# A nanobody against a Streptomyces head-to-tail stopper

The target was a head-to-tail stopper protein from Streptomyces, or possibly one domain of it. Its binding site lay mostly on beta strands, which offered exposed backbone, several acidic side chains and some hydrophobic surface. The binder was a nanobody of 120 residues.

Target sequence: MTSVLRIERLRCEDPQDSLTDEIMIQANGRQVWPPSGSFSLSTGTEVPMRVDVPFDGEVNVQLFDEEDIGPDDRLNGVVISEGDTNGQETFDITGPDWHYILTYRVKSLDF

Starting nanobody: QWQLVESGGGLVQAGGSLRLSCTASGFTLIIDLMGWYRQTAGNEREWVALISLDGDTKYADSVKGRFTISRDNAKNTVYLQMNSLKPEDTAVYYCTANVEISPGLYRQYWGQGTPVTVSS

A model of the two together, with the target as the first chain:
Amino acid sequence: MTSVLRIERLRCEDPQDSLTDEIMIQANGRQVWPPSGSFSLSTGTEVPMRVDVPFDGEVNVQLFDEEDIGPDDRLNGVVISEGDTNGQETFDITGPDWHYILTYRVKSLDF
Amino acid sequence: QWQLVESGGGLVQAGGSLRLSCTASGFTLIIDLMGWYRQTAGNEREWVALISLDGDTKYADSVKGRFTISRDNAKNTVYLQMNSLKPEDTAVYYCTANVEISPGLYRQYWGQGTPVTVSS
Repeated sequence: MTSVLRIERLRCEDPQDSLTDEIMIQANGRQVWPPSGSFSLSTGTEVPMRVDVPFDGEVNVQLFDEEDIGPDDRLNGVVISEGDTNGQETFDITGPDWHYILTYRVKSLDF
Repeated sequence: QWQLVESGGGLVQAGGSLRLSCTASGFTLIIDLMGWYRQTAGNEREWVALISLDGDTKYADSVKGRFTISRDNAKNTVYLQMNSLKPEDTAVYYCTANVEISPGLYRQYWGQGTPVTVSS
């Protein structure tokens, strides 16, 4: 079954670096937001977006700080399963010094 | 199989206190992060508090100083002590649990919610 993940918002509650992080969102290892480069977020920044990612089964959504791209530099992520969500869902992406809130929804495609 | 069961909600007058509990059962992996969200009718869920396995806590600004999150790891139970309650705290409170399923990748689980009403 094919589903579409729509990432609708990212909110920074606490950045990894003291004031700002330069964020990229990857889905299954491919950057999906921003379209190129990174986006600067600080405490309280809330960024609306519309990122559509088709997937089967599961999709892994991970945040990265641009300066530290690599397995040891990721800000953690979430595994999102296929099947419709009940409207918007939120997910906390946390680590020792950071907290981001991802807002998304999932819809099944019926062709 | 897995369950998150909230309790402790109810009706309380402004200035009063409530203690919410949420017990996790049926999880095969260690729960790294537990927390609370709340939701009012017609609005998005709002983050309230989080607590890690090691006891580190985070709070939304709107509840800081009034709410205290704590956790009993032996019982897989998270608590939210809510003091100095205001009518604005009226919401359905949802328990969450985050489980690391592979390095750096988490799955989040949600309870059914427990309603809290704060009357003026």

Every structure and binding outcome here was predicted by computation, and none was measured in an experiment. Residues are numbered sequentially along each chain, not by an antibody scheme.

In the starting model, the binder's third complementarity-determining loop, CDR3, paired backbone to backbone with target Gly77 and Val79 and lay against target Phe91. CDR2 and the framework covered target Asp92 and His99. Each mutant was made from, and compared with, the working design, meaning the best design up to that point.

## CDR3 and the edges of the site

The first mutant changed binder Asn98 to Lys and Gln108 to Asn. Its predicted interface was about as good as that of the starting design. Asn98 had only grazed target Phe91 and Asp92, whereas the longer lysine lay against both and formed a salt bridge with the aspartate. Binder position 108 still touched target Phe91. The new charge pair brought no net gain in this combination, and neither swap was kept.

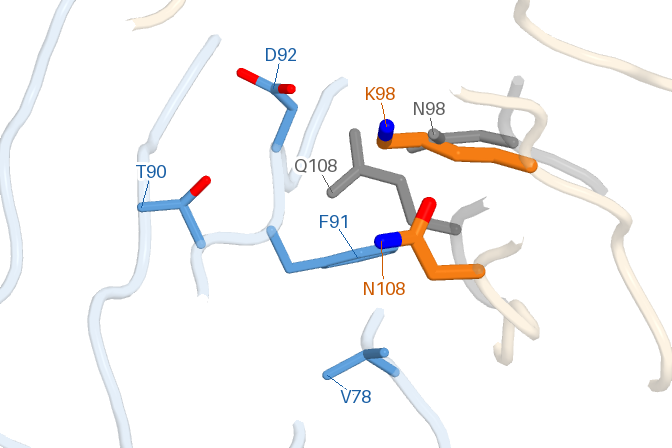
Binder Asn98 to Lys and Gln108 to Asn near target Phe91 and Asp92, with old side chains gray, new ones orange and target residues blue. Each close-up shows one of several predicted models, with close polar atoms joined by dashes; only those that persist from model to model count as bonds in the text.

After binder Glu100 to Val, the complex was predicted to be more stable. Neither side chain made lasting contact with the target, so the effect appeared indirect. Binder Lys58 gained hydrogen bonds to the backbone of target Gly95 and Trp98, and binder Leu105 reached target Val78. Valine may have settled the loop, or helped by removing a negative charge near an acidic surface. It joined the working design.

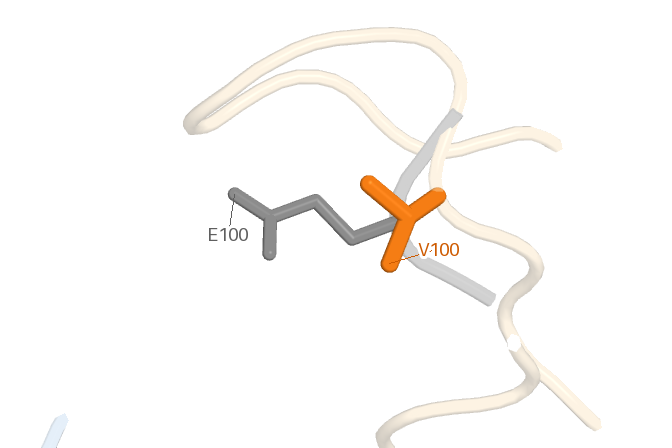
Binder Glu100 to Val, with no target residue near enough to draw.

Modelled with the target, the mutant carrying binder Asp56 to Asn seemed to bind much as before. This CDR2 position went from no consistent contact to brushing target Pro96, probably too little for its charge to matter. Asp56 stayed.

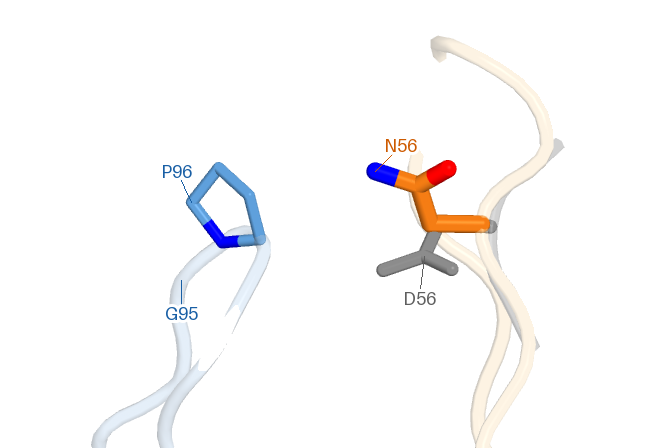
Binder Asp56 to Asn beside target Gly95 and Pro96.

Ser102 to Arg, in the binder's CDR3, had little influence on predicted binding. Serine had not engaged the target, and even the long arginine only skimmed target Asn60. The swap was dropped.

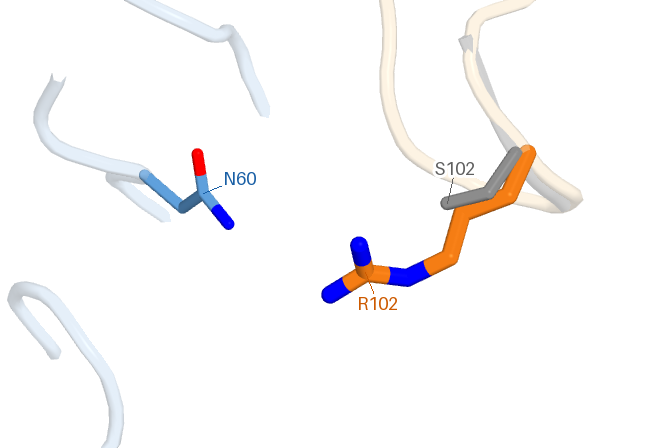
Binder Ser102 to Arg near target Asn60.

## Around target Phe91, Asp92 and Thr94

Binder Ser52 to His with Gln108 to Arg gave a better predicted interface than the working design had. Where serine had contributed no regular contact, histidine rested on target Thr94 and hydrogen-bonded to it. Arg108 stayed against target Phe91 and traded glutamine's hydrogen bond to the backbone of target Thr90 for a salt bridge with target Asp92. Either swap could have supplied the gain, and both were carried forward.

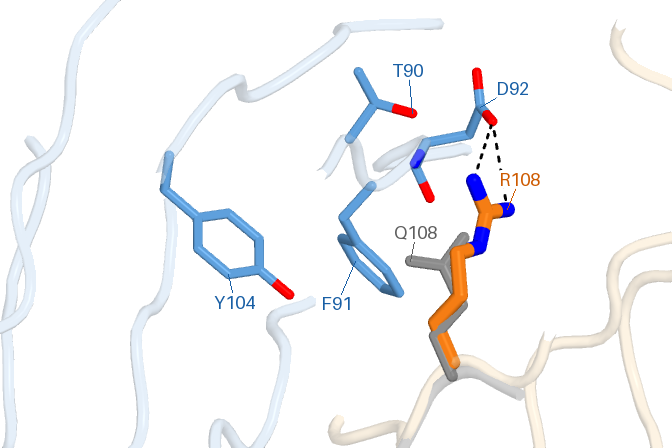
Binder Gln108 to Arg among target Thr90, Phe91 and Asp92.

Following binder Lys58 to Arg, Val100 to Glu and Pro103 to Glu, the modelled complex was less stable. Arg58 formed a salt bridge with target Asp14, and Glu103 another with target Arg74. However, the lysine's hydrogen bonds to the backbone of target Gly95 and Trp98 disappeared, and binder His52 left target Thr94. Undoing the earlier valine swap may also have hurt. All three were discarded.

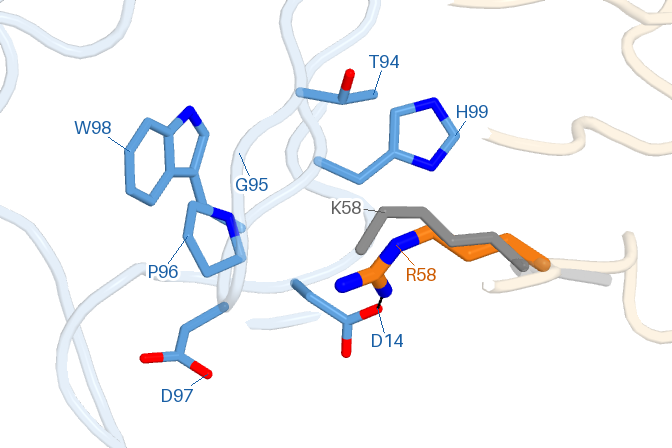
Binder Lys58 to Arg near target Asp14, Gly95, Trp98 and His99.

With binder Arg108 to Gln alone, the modelled nanobody seemed a far weaker binder. Glutamine still touched target Phe91 and hydrogen-bonded to target Asp92, but the salt bridge was gone, as was the hydrogen bond from binder His52 to target Thr94. In this setting the charge pair appeared important, and Arg108 remained.

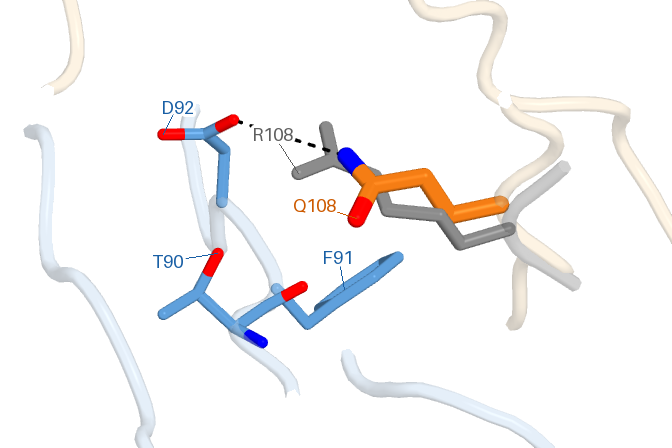
Binder Arg108 to Gln beside target Thr90, Phe91 and Asp92.

Binder Asp56 to Asn, now tried alongside His52 and Arg108, was roughly neutral for predicted binding. Both side chains merely brushed target Gly95 and Pro96, and the working design was unchanged.

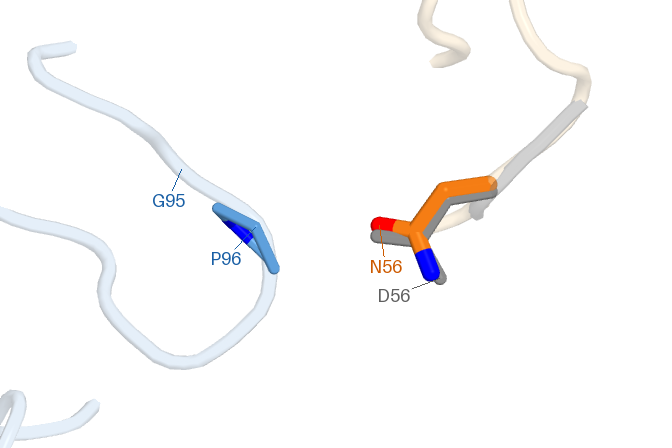
Binder Asp56 to Asn next to target Gly95 and Pro96.

For binder Asn98 to Pro, the predicted interface was far worse than the working design's. Asparagine had leaned on target Phe91 and hydrogen-bonded to the backbone of target Asp92. The mutant could not be placed reliably on the target, so its contacts were unknown. Proline has no polar side chain and restricts the backbone, which may have distorted the base of CDR3. It was rejected.

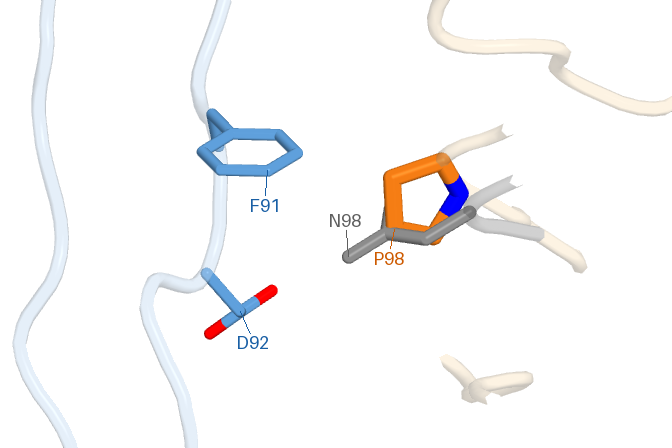
Binder Asn98 to Pro, laid onto the working design's pose, near target Phe91 and Asp92.

After binder Asn98 to Ser, the complex was computed to be less stable. Serine missed the hydrogen bond to the backbone of target Asp92 and scarcely reached target Phe91, while binder His52 and Arg108 lost some packing. Although polar, it was probably too short, and Asn98 stayed.

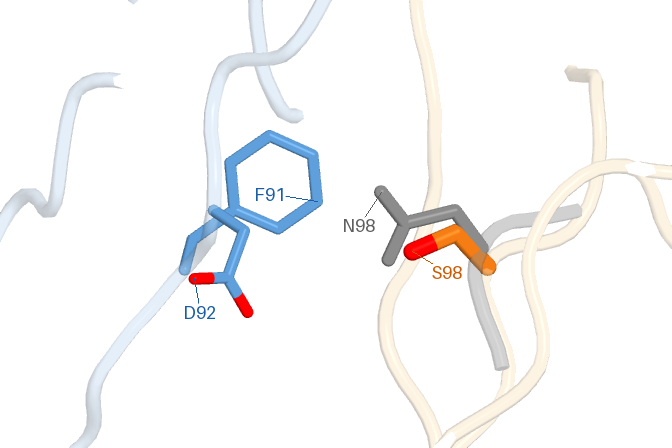
Binder Asn98 to Ser beside target Phe91 and Asp92.

The mutant combining binder His52 to Phe, Pro103 to Glu and Arg108 to Gln seemed to bind far more weakly in the model. Phenylalanine covered target Thr94 but could not hydrogen-bond to it, and Gln108 kept target Phe91 while losing target Asp92. Position 103 retained its backbone hydrogen bond to target Arg74. The drop resembled that for Arg108 to Gln alone, leaving the other swaps' share unclear. None was kept.

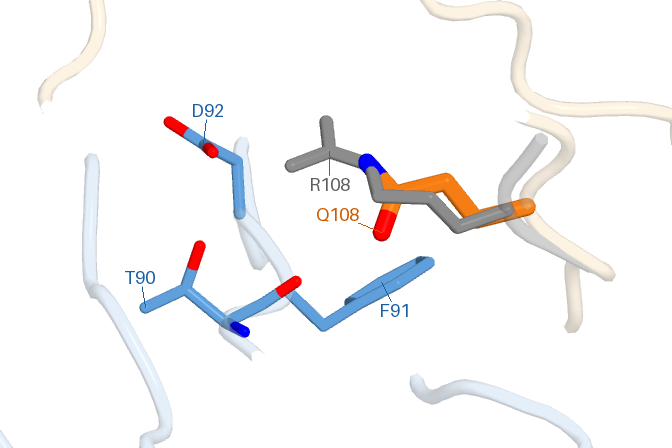
Binder Arg108 to Gln with target Thr90, Phe91 and Asp92.

Together, binder Asp56 to Asn, Asn98 to Gln and Arg108 to Gln favored predicted binding. Gln98 preserved the hydrogen bond to the backbone of target Asp92. Gln108 gave up the salt bridge, but now hydrogen-bonded to both the side chain and the backbone of that aspartate while resting on target Phe91. Asn56 remained peripheral.

Arg108 to Gln had been costly alone and Asp56 to Asn neutral, so the two glutamines may have worked as a pair, although Asn98 to Gln was never tried by itself. A swap's value can depend on its neighbors. All three entered the working design.

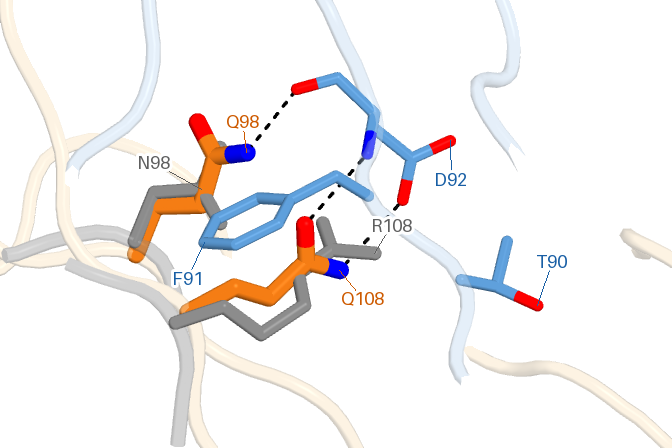
Binder Asn98 to Gln and Arg108 to Gln around target Thr90, Phe91 and Asp92.

## The CDR3 strand and its neighbors

Binder Tyr106 to Ser left the predicted interface about equal to the working design's. The ring's contact with target Asn76 was lost, but the backbone hydrogen bonds with target Gly77 and Val79 survived. This position apparently contributed mainly through its backbone. With no gain from serine, Tyr106 stayed.

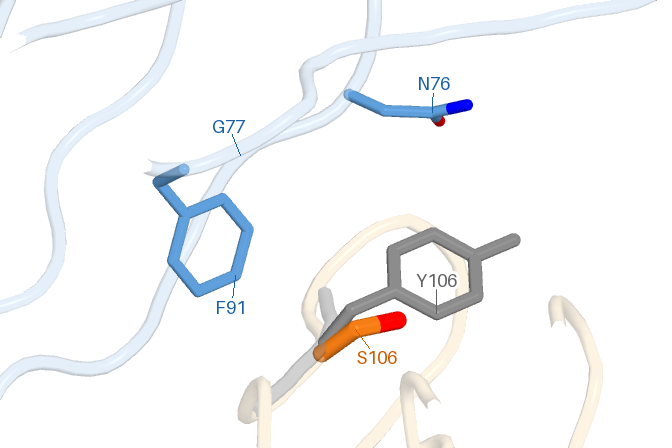
Binder Tyr106 to Ser near target Asn76, Gly77 and Phe91.

Following binder Gln98 to Lys, Gly104 to Leu and Tyr106 to Leu, the modelled complex was far less stable. Lys98 formed a salt bridge with target Asp92, Leu104 met target Arg74 and Asn76, and Leu106 touched target Phe91. The backbone pairing held, but the glutamine hydrogen bonds from binder positions 98 and 108 to target Asp92 all vanished. That loss, or the loss of glycine's flexibility, may have outweighed the added packing. The swaps were discarded.

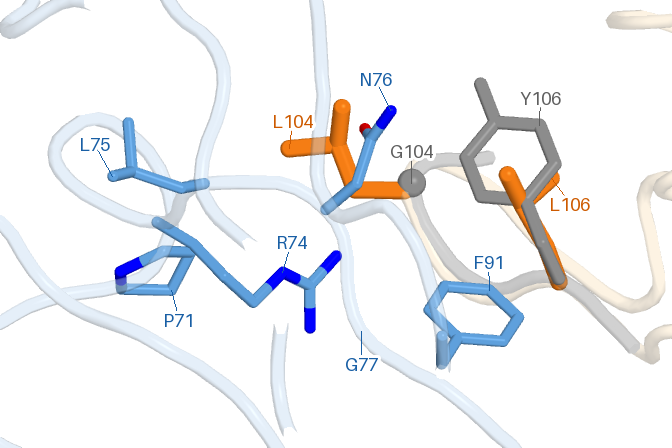
Binder Gly104 to Leu and Tyr106 to Leu near target Arg74, Asn76, Gly77 and Phe91.

Modelled in the complex, the mutant with binder Gln98 to His, Gly104 to Gln and Gln108 to Tyr seemed a far weaker binder. The tyrosine reached target Val78, Glu89 and Tyr104, and binder Gln104 added contacts with target Arg74 and Asn76. Yet His98 only leaned on target Asp92, and neither it nor Tyr108 hydrogen-bonded there. Again the glutamine bonds and the glycine went together, so their effects could not be separated. Nothing was carried forward.

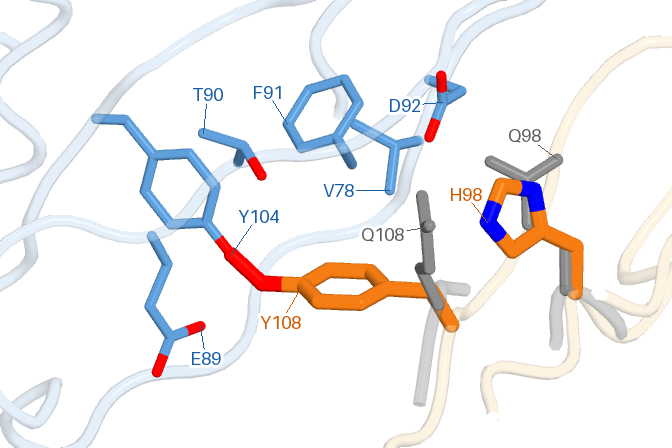
Binder Gln98 to His and Gln108 to Tyr among target Val78, Glu89, Phe91, Asp92 and Tyr104.

Binder Leu50 to Phe with Leu105 to Val disfavored predicted binding. In CDR2, phenylalanine kept target His99 and added target Asp92 and Thr94. Leu105 had nestled against target Asn60, Gly77, Val78 and Val79, a patch the shorter valine hardly reached, and binder Ile101 also lost target Val79. Looser CDR3 packing was a plausible cause, though binder Lys58 changed partners too. Both leucines stayed.

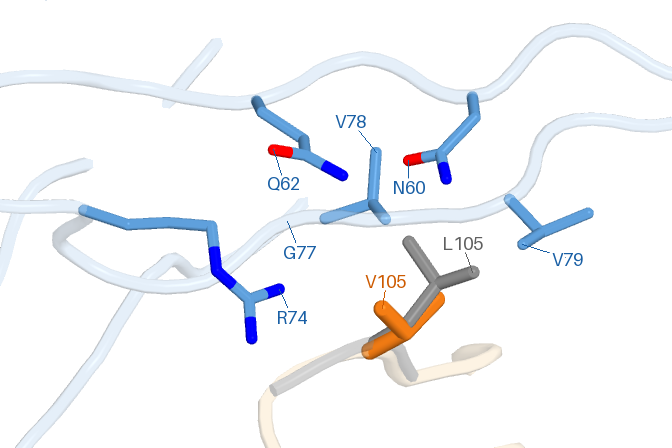
Binder Leu105 to Val over target Asn60, Gln62, Gly77, Val78 and Val79.

For binder Gln108 to Met, the predicted interface was worse than the working design's. Methionine lay against target Phe91, as glutamine had, but could not replace its hydrogen bonds to target Asp92. This single swap suggested that hydrophobic contact alone was insufficient here, and Gln108 was retained.

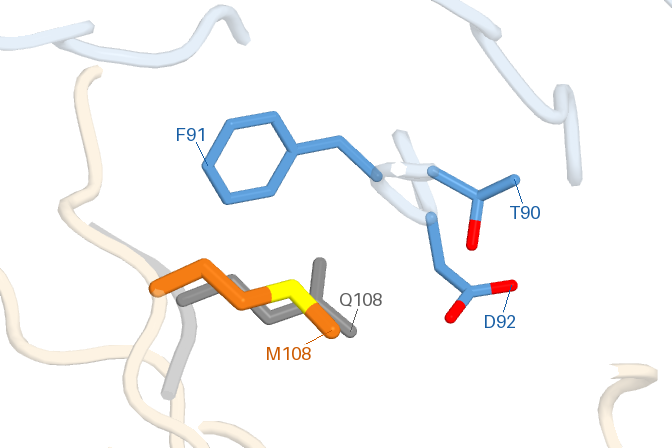
Binder Gln108 to Met beside target Thr90, Phe91 and Asp92.

After binder His52 to Ser, Pro103 to His and Arg107 to Gln, the complex was predicted to be about equally stable. Position 52 released target Thr94, position 103 lost its backbone hydrogen bond to target Arg74, and position 107 lost its salt bridge with target Glu58. Gln107 still held target Ser81 and added a hydrogen bond to the backbone of target Val79, while binder Trp47 and Lys58 gained contacts. Gains and losses may have cancelled, and the swaps were not adopted.

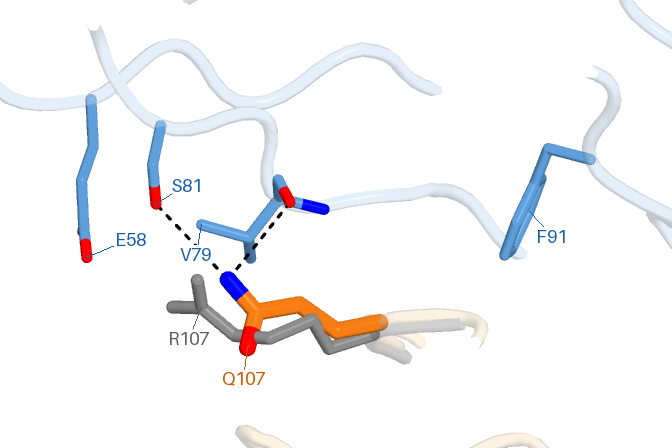
Binder Arg107 to Gln near target Glu58, Val79 and Ser81.

The mutant with binder Tyr106 to His and Arg107 to Tyr seemed a weaker binder in the model. His106 reproduced the old tyrosine's contacts. Tyr107 stayed on target Val79, but exchanged the salt bridge with target Glu58 for a hydrogen bond and packing, and lost target Ser81. Binder His52 also lost its hydrogen bond to target Thr94. These polar losses may explain the decline, and neither swap was kept.

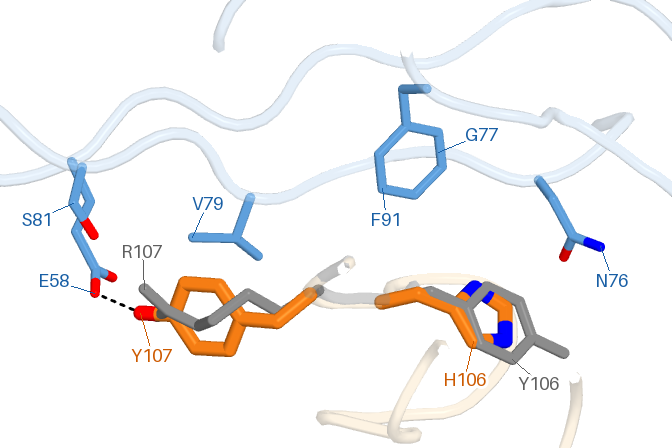
Binder Tyr106 to His and Arg107 to Tyr near target Glu58, Asn76, Val79 and Ser81.

## The whole interface

The best design differed from the start by binder Ser52 to His, Asp56 to Asn, Asn98 to Gln and Glu100 to Val. Its predicted binding was far better than the starting nanobody's, and its interface was modelled with confidence.

Best design: QWQLVESGGGLVQAGGSLRLSCTASGFTLIIDLMGWYRQTAGNEREWVALIHLDGNTKYADSVKGRFTISRDNAKNTVYLQMNSLKPEDTAVYYCTAQVVISPGLYRQYWGQGTPVTVSS

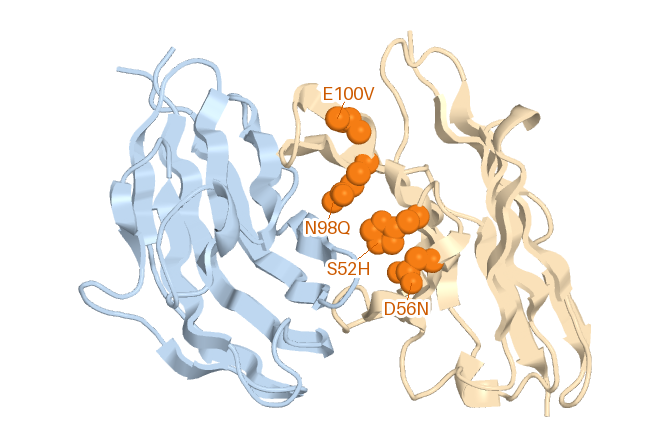
The final complex, with the target pale blue, the binder pale orange and side chains that differ from the start as orange spheres.

Above all, the predictions favored polar side chains that could reach target Asp92. The best arrangement had glutamine at binder positions 98 and 108, with the latter also lying on target Phe91. When position 98 was asparagine, arginine served better at 108. Proline or serine at 98 and methionine at 108 were disfavored.

The favored models also paired the backbone of binder positions 104 and 106 with target Gly77 and Val79, and serine was tolerated at 106. Glycine at 104, leucine at 105 and a long polar residue at 107 looked safest, although that evidence came from combined swaps. Binder position 100 favored valine over glutamate despite making no steady contact.

Elsewhere, binder Tyr37 bonded to target Asp92, binder Glu44 paired with target Arg9, and binder Trp47, Leu50 and Lys58 surrounded target His99. Binder His52 suited target Thr94 but was dispensable in one combination, and single swaps at binder positions 56 and 102 mattered little. The predictions generally favored preserving the hydrogen bonds around target Asp92 and Gly95 over trading them for extra bulk or new salt bridges.